# Side-chain replacements in a minibinder against DNA polymerase I

The target was DNA polymerase I from Gammaproteobacteria, possibly a single domain of it.

Target sequence: MTNTILGPEEVVNKYGVPPELIIDFLALMGDSSDYIPGVPGVGEKTAQALLQGLGGLDTLYAEPEKIAGLSFRGAKTMAAKLEQNKEVAYLSYQLATIKTDVELELTCEQLEVQQPAAEELLGAVQKV

Starting minibinder: NRRARRILSDFEDDMYDIMDDMVDVIEELKREGASEEARRYAKRILSIMIRMNDLAYLLKRALQ

This is the structural model for those sequences.
Amino acid sequence: MTNTILGPEEVVNKYGVPPELIIDFLALMGDSSDYIPGVPGVGEKTAQALLQGLGGLDTLYAEPEKIAGLSFRGAKTMAAKLEQNKEVAYLSYQLATIKTDVELELTCEQLEVQQPAAEELLGAVQKV
Amino acid sequence: NRRARRILSDFEDDMYDIMDDMVDVIEELKREGASEEARRYAKRILSIMIRMNDLAYLLKRALQ
């Protein structure tokens, strides 16, 4: 975790996506520090271009024909790549959603929650 | 391993070019009215290429 907590405007400035698309952004790009796999070959700039172009993970899968017109390397084959990685993309979305929900609960309830149990559970799941 | 990761990055770049060519093949087969069997093999080839490129990326990440 960096020393900086980003508000909604800082998220848009740093990542080029609205705050409501941060889960989608993490689902595509992944996050190795939080063990979110992402879609292979999709980094920050590609995820940004996808979401700025079509506006969400569900829209990418609903309107795949629009992806080829976007401006990044691999755009012509990205629809096929997303289809082949659909399971890991939505798994990554679920993981990003769960992680965000856990972080919100810990912030609100502070240290009364048993943090070690949550970390142990997450570690076991990632080993499978 | 900096050298292996550089080679894999070059592989990925080359593969994107070949995959773009494979997309052109698929479009030409469609335009020419090729059999469904031929079109299925062409799409399967592209699918395999995408998986190879994904694995190259994942291998590169594992070497960081």

Nothing was tested at the bench: every structure and every effect on binding came from computation.

## The binder helices opposite Gln84, Pro40 and Arg73

The first candidate combined the binder replacements p.Ser47Ala and p.Leu58Phe, both in helix 2, and was predicted to bind worse than the starting design, which remained the parent sequence. Ser47 had formed hydrogen bonds with target Gln84, including one involving backbone, while Leu58 had rested against target Pro40. The candidate could not be placed reliably on the target. Alanine lacks the serine hydroxyl and phenylalanine needs more room than leucine, so either might have been responsible.

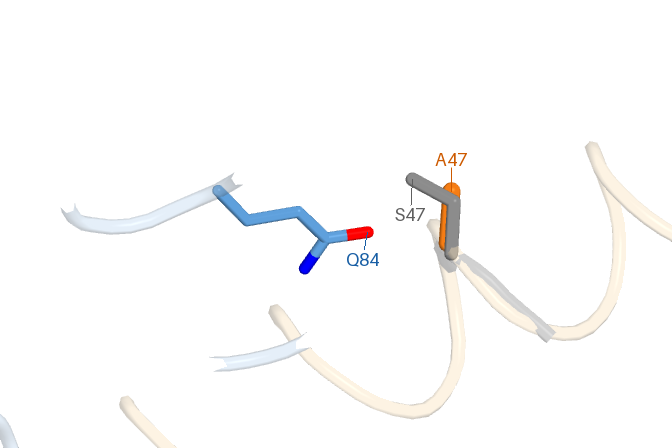
Binder p.Ser47Ala near target Gln84, overlaid on the parent's pose, with the old side chain in gray, the new one in orange and target residues in blue. In every panel, a dashed line is a polar contact in that particular model; the text follows the consensus of the predictions, so the two can differ.

In helix 1, p.Asp13Asn was predicted to be tolerated, with no clear gain, and was not retained. Aspartate had made a salt bridge and a backbone hydrogen bond with target Arg73. Asparagine gave up the salt bridge but kept the hydrogen bond and lay against the arginine, suggesting that a negative charge was dispensable here.

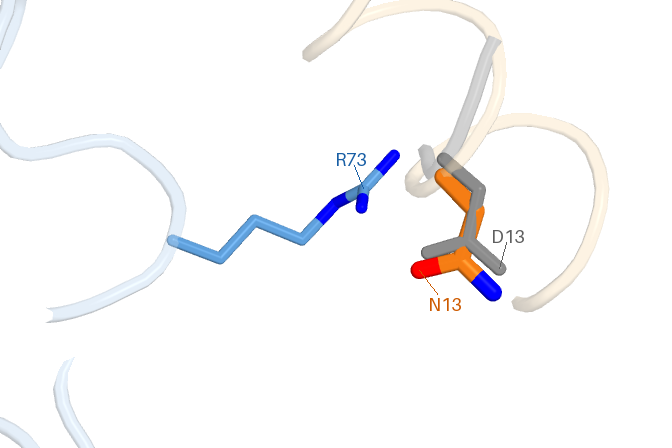
Binder p.Asp13Asn beside target Arg73.

The candidate carrying p.Tyr16Trp, one turn further along helix 1, outperformed the parent sequence in silico by a wide margin. Tyrosine had touched only Arg73 and Gly74 in a target loop, whereas tryptophan also reached Thr77, Met78 and Lys81 in the adjoining helix. Binder Met19 and Val23 gained packing against target Thr77, and binder Asp20 gained a hydrogen bond to it. The larger indole ring probably covered this junction of loop and helix more fully, helping the rest of helix 1 to settle. This candidate became the parent sequence.

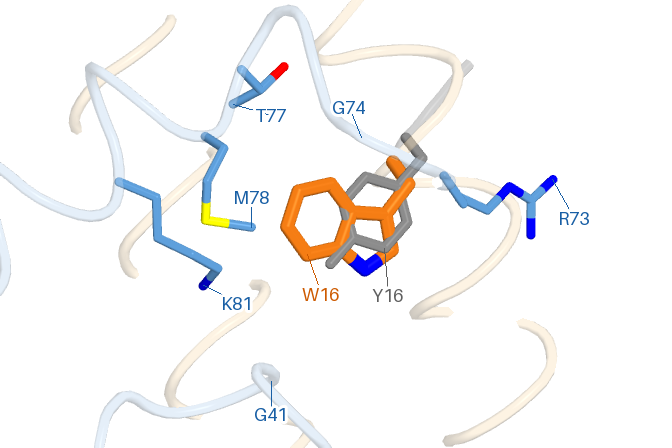
Binder p.Tyr16Trp among target Gly41, Arg73, Gly74, Thr77, Met78 and Lys81.

## The middle of helix 2 and the Arg73 loop

With p.Ile48Thr in helix 2, the binder was expected to be weaker, and the replacement was dropped. Neither residue made sustained contact with the target, so the interface offered no explanation. A smaller, more polar side chain with low helical propensity may have destabilized the binder itself.

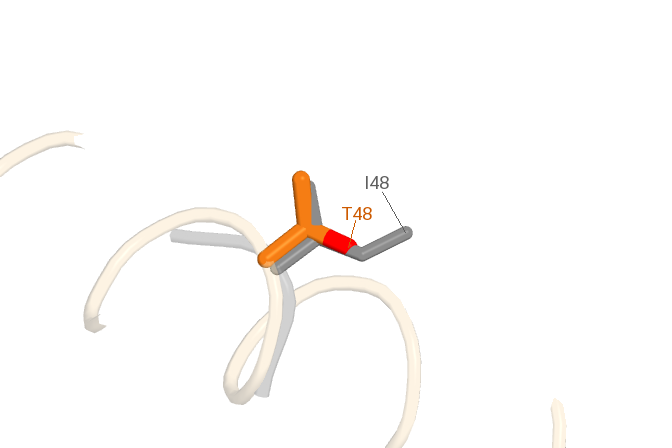
Binder p.Ile48Thr, with no target residue near enough to be shown.

The calculation strongly disfavored the pairing of p.Asp13Glu with p.Leu55Arg, and the parent sequence stood. Since the introduction of Trp16, binder Asp13 had only grazed target Arg73, and Leu55 in helix 2 had no lasting target contact. The candidate yielded no dependable pose. A longer acid might have fitted poorly beside the loop, or arginine in place of a hydrophobic residue might have disturbed the binder's fold, but the effects could not be separated.

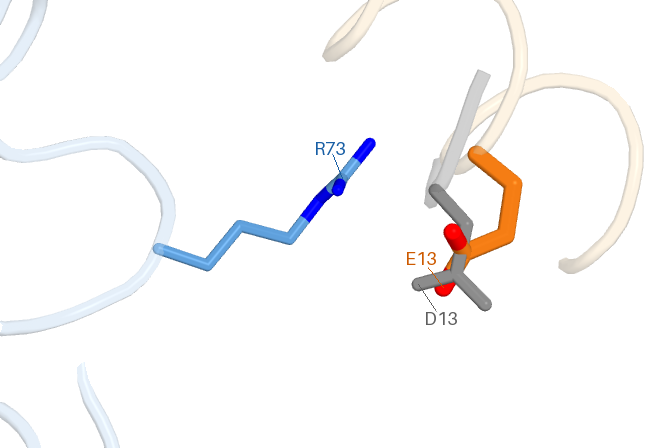
Binder p.Asp13Glu near target Arg73.

A candidate with p.Asp13Pro and p.Arg51Ser was predicted to bind better and became the new parent sequence. Proline packed against target Arg73, which aspartate had scarcely reached. In helix 2, serine formed a hydrogen bond with target Gln84, where the long arginine had made only glancing contact. Binder Trp16 also gained contact with target Gly41, and binder Asp20 now lay against target Gly74 and hydrogen-bonded to its backbone. Proline usually strains a helix, but its compact ring may have suited the aliphatic stretch of Arg73. Because the replacements arrived together, neither could be credited alone.

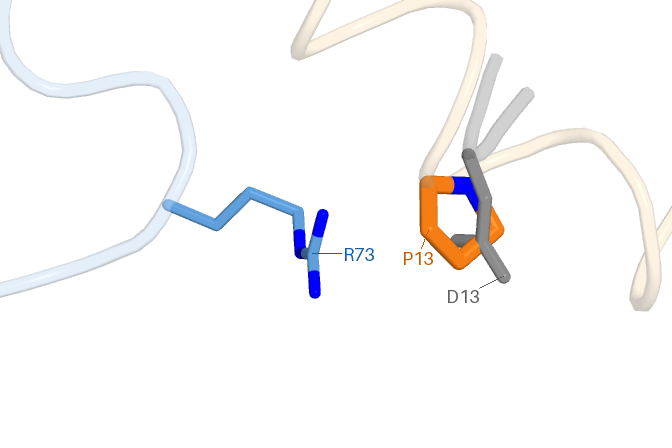
Binder p.Asp13Pro beside target Arg73.

## Helix 2 and the target surface from Lys76 to Gln84

The replacement p.Tyr41Leu made no appreciable difference to predicted binding and was set aside. Neither side chain at this helix 2 position engaged the target steadily, and leucine, a good helix former, was presumably an adequate substitute within the binder.

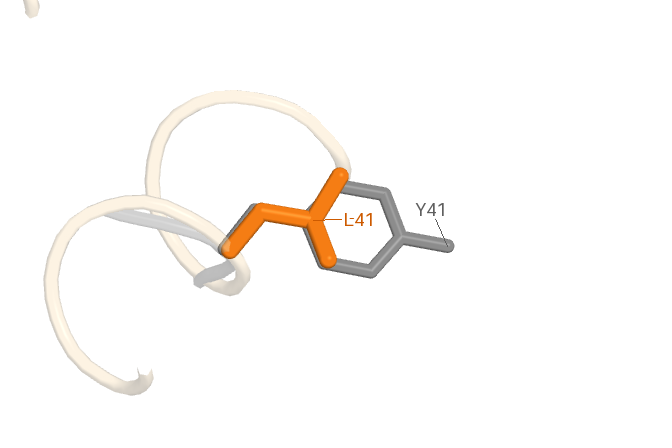
Binder p.Tyr41Leu, with no target residue within drawing distance.

Lengthening a helix 2 amide through p.Asn53Gln was predicted to be neutral, leaving the parent sequence unchanged. Both asparagine and glutamine hydrogen-bonded to target Lys81. The flexible lysine could probably accommodate the extra methylene group.

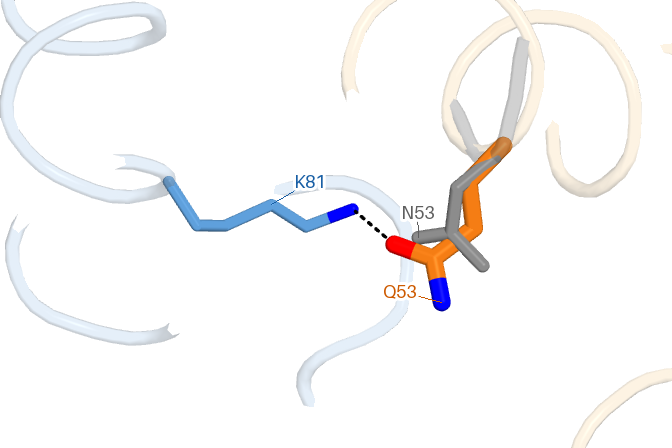
Binder p.Asn53Gln beside target Lys81.

Together, p.Asp24Glu and p.Ser47Ile were predicted to be severely damaging and were rejected. In helix 1, glutamate preserved the salt bridge with target Lys76 but lost the packing that aspartate had provided. In helix 2, isoleucine merely leaned on target Gln84, without the hydrogen bonds of serine, and the binder shifted on the target. Both candidates that removed the Ser47 hydroxyl thus fared worse in the calculation. This hinted at a need for a small polar residue, although each carried a second replacement.

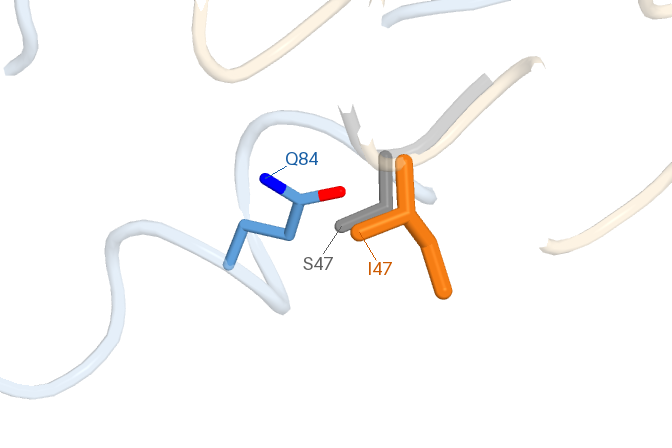
Binder p.Ser47Ile beside target Gln84.

## The amino terminus and helix 1

At the binder's amino terminus, p.Asn1Met performed about as well as the parent sequence in silico and was not adopted. This loop position had no persistent target contact with either residue, so the added hydrophobicity apparently found no partner.

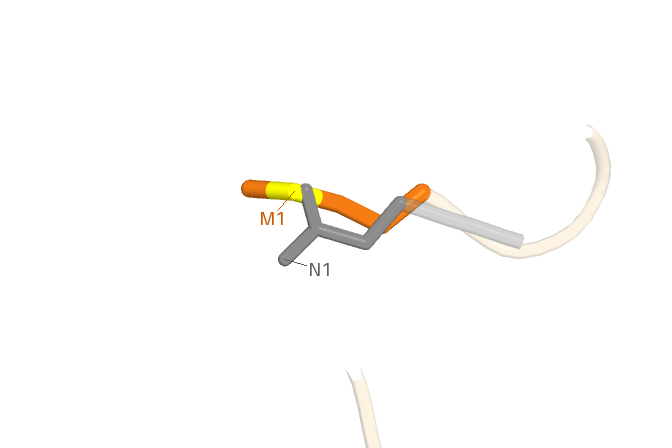
Binder p.Asn1Met, with no target residue close enough to appear.

The helix 1 pair p.Met15Ala and p.Glu27Asp was likewise expected to bind much like the parent sequence, which was kept. Neither position held a steady contact with the target before or after, consistent with the small effect of shortening both side chains.

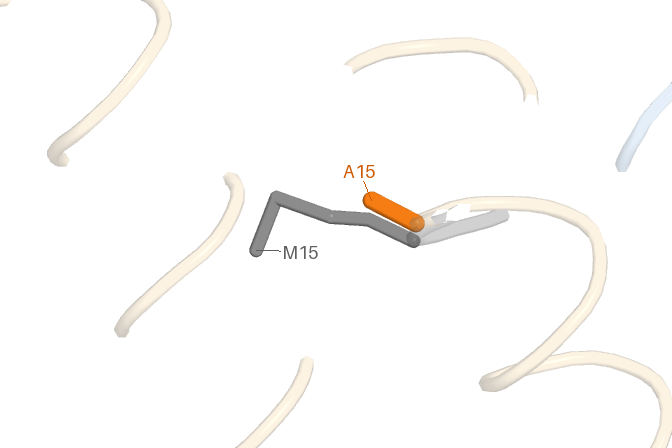
Binder p.Met15Ala, with no neighboring target residue to display.

Combining p.Pro13Glu with p.Met22Val gave a candidate expected to be a far weaker binder, and it was discarded. Glutamate only brushed target Arg73, despite their opposite charges, and position 22 in helix 1 remained out of steady contact. Binder Trp16 lost target Gly41, while binder Asp20 lost its packing and backbone hydrogen bond at target Gly74. These were the same neighboring contacts that had appeared with Pro13 and Ser51, suggesting that proline helped to seat helix 1. Valine, a poorer helix former than methionine, may have added to the loss.

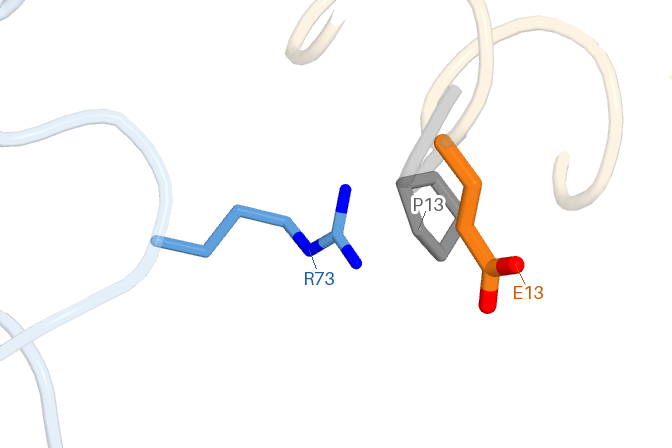
Binder p.Pro13Glu near target Arg73, in the candidate that also carried p.Met22Val.

When p.Pro13Glu was instead accompanied by p.Glu36Ala, the candidate underperformed in silico, though less severely, and was also rejected. Glutamate again made little contact with target Arg73, and position 36 in helix 2 did not engage the target with either residue. Binder Trp16 again lost target Gly41, and binder Asn53 lost its hydrogen bond to target Lys81. Every candidate with Glu13 had been disfavored, which pointed to a poor fit for glutamate, although it was never introduced alone.

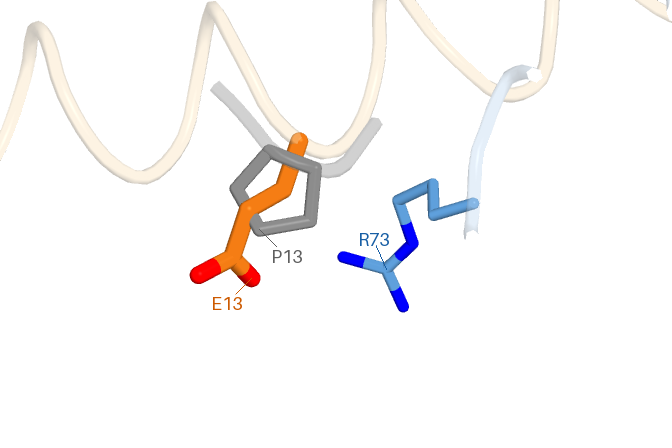
Binder p.Pro13Glu near target Arg73, in the candidate that also carried p.Glu36Ala.

## The binder residues facing Thr77 and Lys81

The single replacement p.Asp20Ser in helix 1 was predicted to bind far worse and was not carried forward. Aspartate had hydrogen-bonded to the backbone of target Gly74 and Thr77, bonded further with Thr77, and packed against Gly74 and Lys76. With serine, no credible complex emerged. A carboxylate is well suited to accepting hydrogen bonds from backbone amides near the start of a helix, and the shorter, neutral serine probably could not sustain this network.

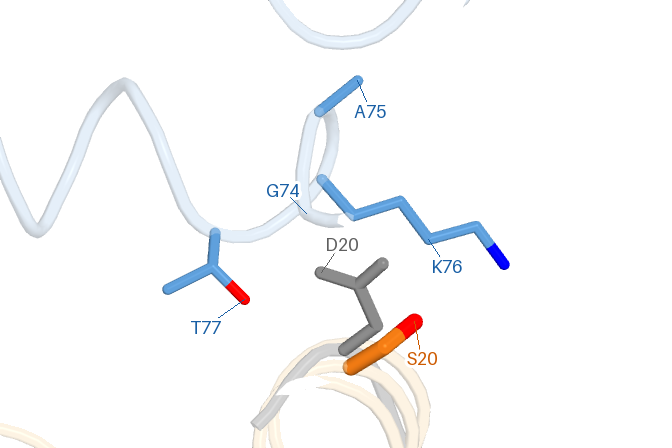
Binder p.Asp20Ser, overlaid on the parent's pose, with target Gly74, Ala75, Lys76 and Thr77.

In helix 2, p.Asp54Tyr was heavily disfavored by the calculation, so the parent sequence kept its aspartate. That residue had packed against target Pro40, formed a salt bridge with Lys81 and hydrogen-bonded to Asn85. The tyrosine candidate had no well-defined binding position. Removing the charge and inserting a bulky ring probably disrupted a site suited to a compact acid.

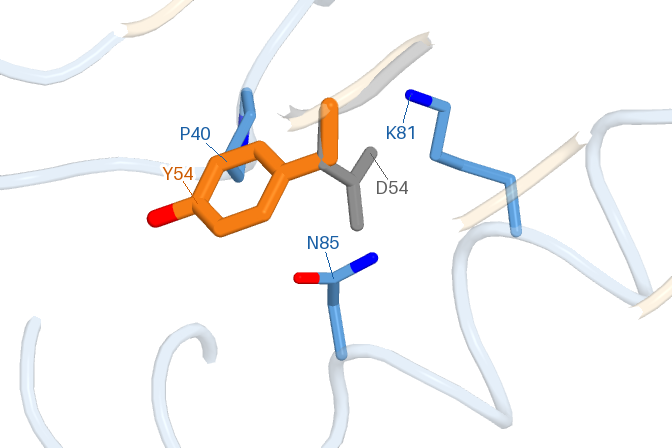
Binder p.Asp54Tyr, overlaid on the parent's pose, with target Pro40, Lys81 and Asn85.

The candidate bearing p.Pro13Thr and p.Ile50Asn fell far short of the parent sequence in silico and was rejected. Proline had lain against target Arg73, while Ile50 in helix 2 had nestled among target Thr77, Ala80, Lys81 and Gln84. The candidate could not be positioned with confidence. A polar amide would be a poor match for the methyl and methylene groups of that patch, but the loss of proline could also have contributed.

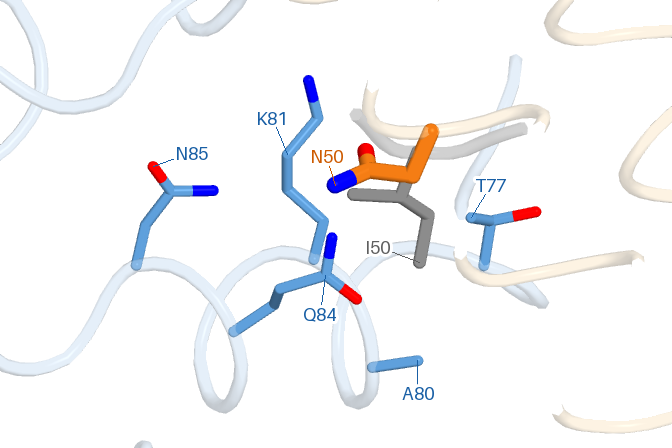
Binder p.Ile50Asn, overlaid on the parent's pose, with target Thr77, Ala80, Lys81, Gln84 and Asn85.

## The resulting design

The best design overall carried p.Tyr16Trp, p.Asp13Pro and p.Arg51Ser. It was predicted to bind far better than the starting minibinder, and its interface was modelled with confidence.

Its sequence was: NRRARRILSDFEPDMWDIMDDMVDVIEELKREGASEEARRYAKRILSIMISMNDLAYLLKRALQ

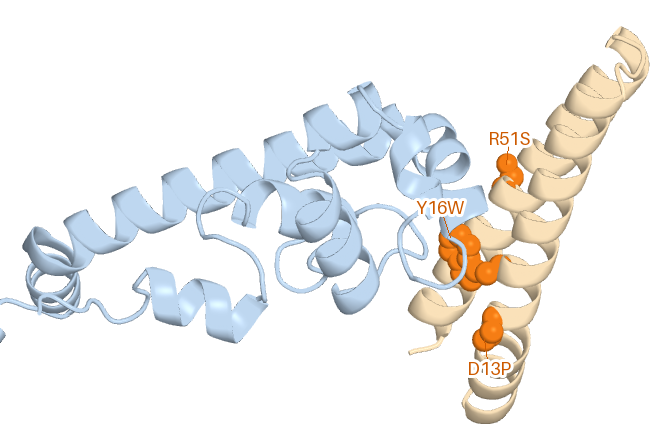
The whole complex, with the target in pale blue, the binder in pale orange and the side chains that differ from the start as orange spheres.

## What the target wanted from a binder

On binder helix 1, the predictions favored a large aromatic residue at position 16, where tryptophan spanned target Gly41, Arg73, Gly74, Thr77, Met78 and Lys81, and an aspartate at position 20 to bond with target Gly74 and Thr77. These preferences rested on single replacements. Proline at binder position 13, against target Arg73, was favored in combination with Ser51. In the modelled complex, binder Asp17 and Asp24 formed salt bridges with target Arg73 and Lys76, respectively, while binder Met19 and Val23 supplied hydrophobic contact around target Thr77.

On binder helix 2, the clearest predicted preference was for a compact acid at position 54, facing target Lys81 and Asn85. Paired replacements pointed less firmly to hydrophobic isoleucine at position 50 and to serines at positions 47 and 51, opposite target Gln84. Either amide served at position 53. Binder Tyr57 lay against target Pro40 and Gly41, and binder Arg61 hydrogen-bonded to the backbone of target Pro37, but neither was varied.

The predictions argued against serine at binder position 20, tyrosine at 54 and, more tentatively, glutamate at 13, a polar residue at 50 or loss of the hydroxyl at 47. Replacements made only away from the interface brought no computed gain, and the result for p.Ile48Thr suggested that the residues supporting the binder's own helices were also worth preserving.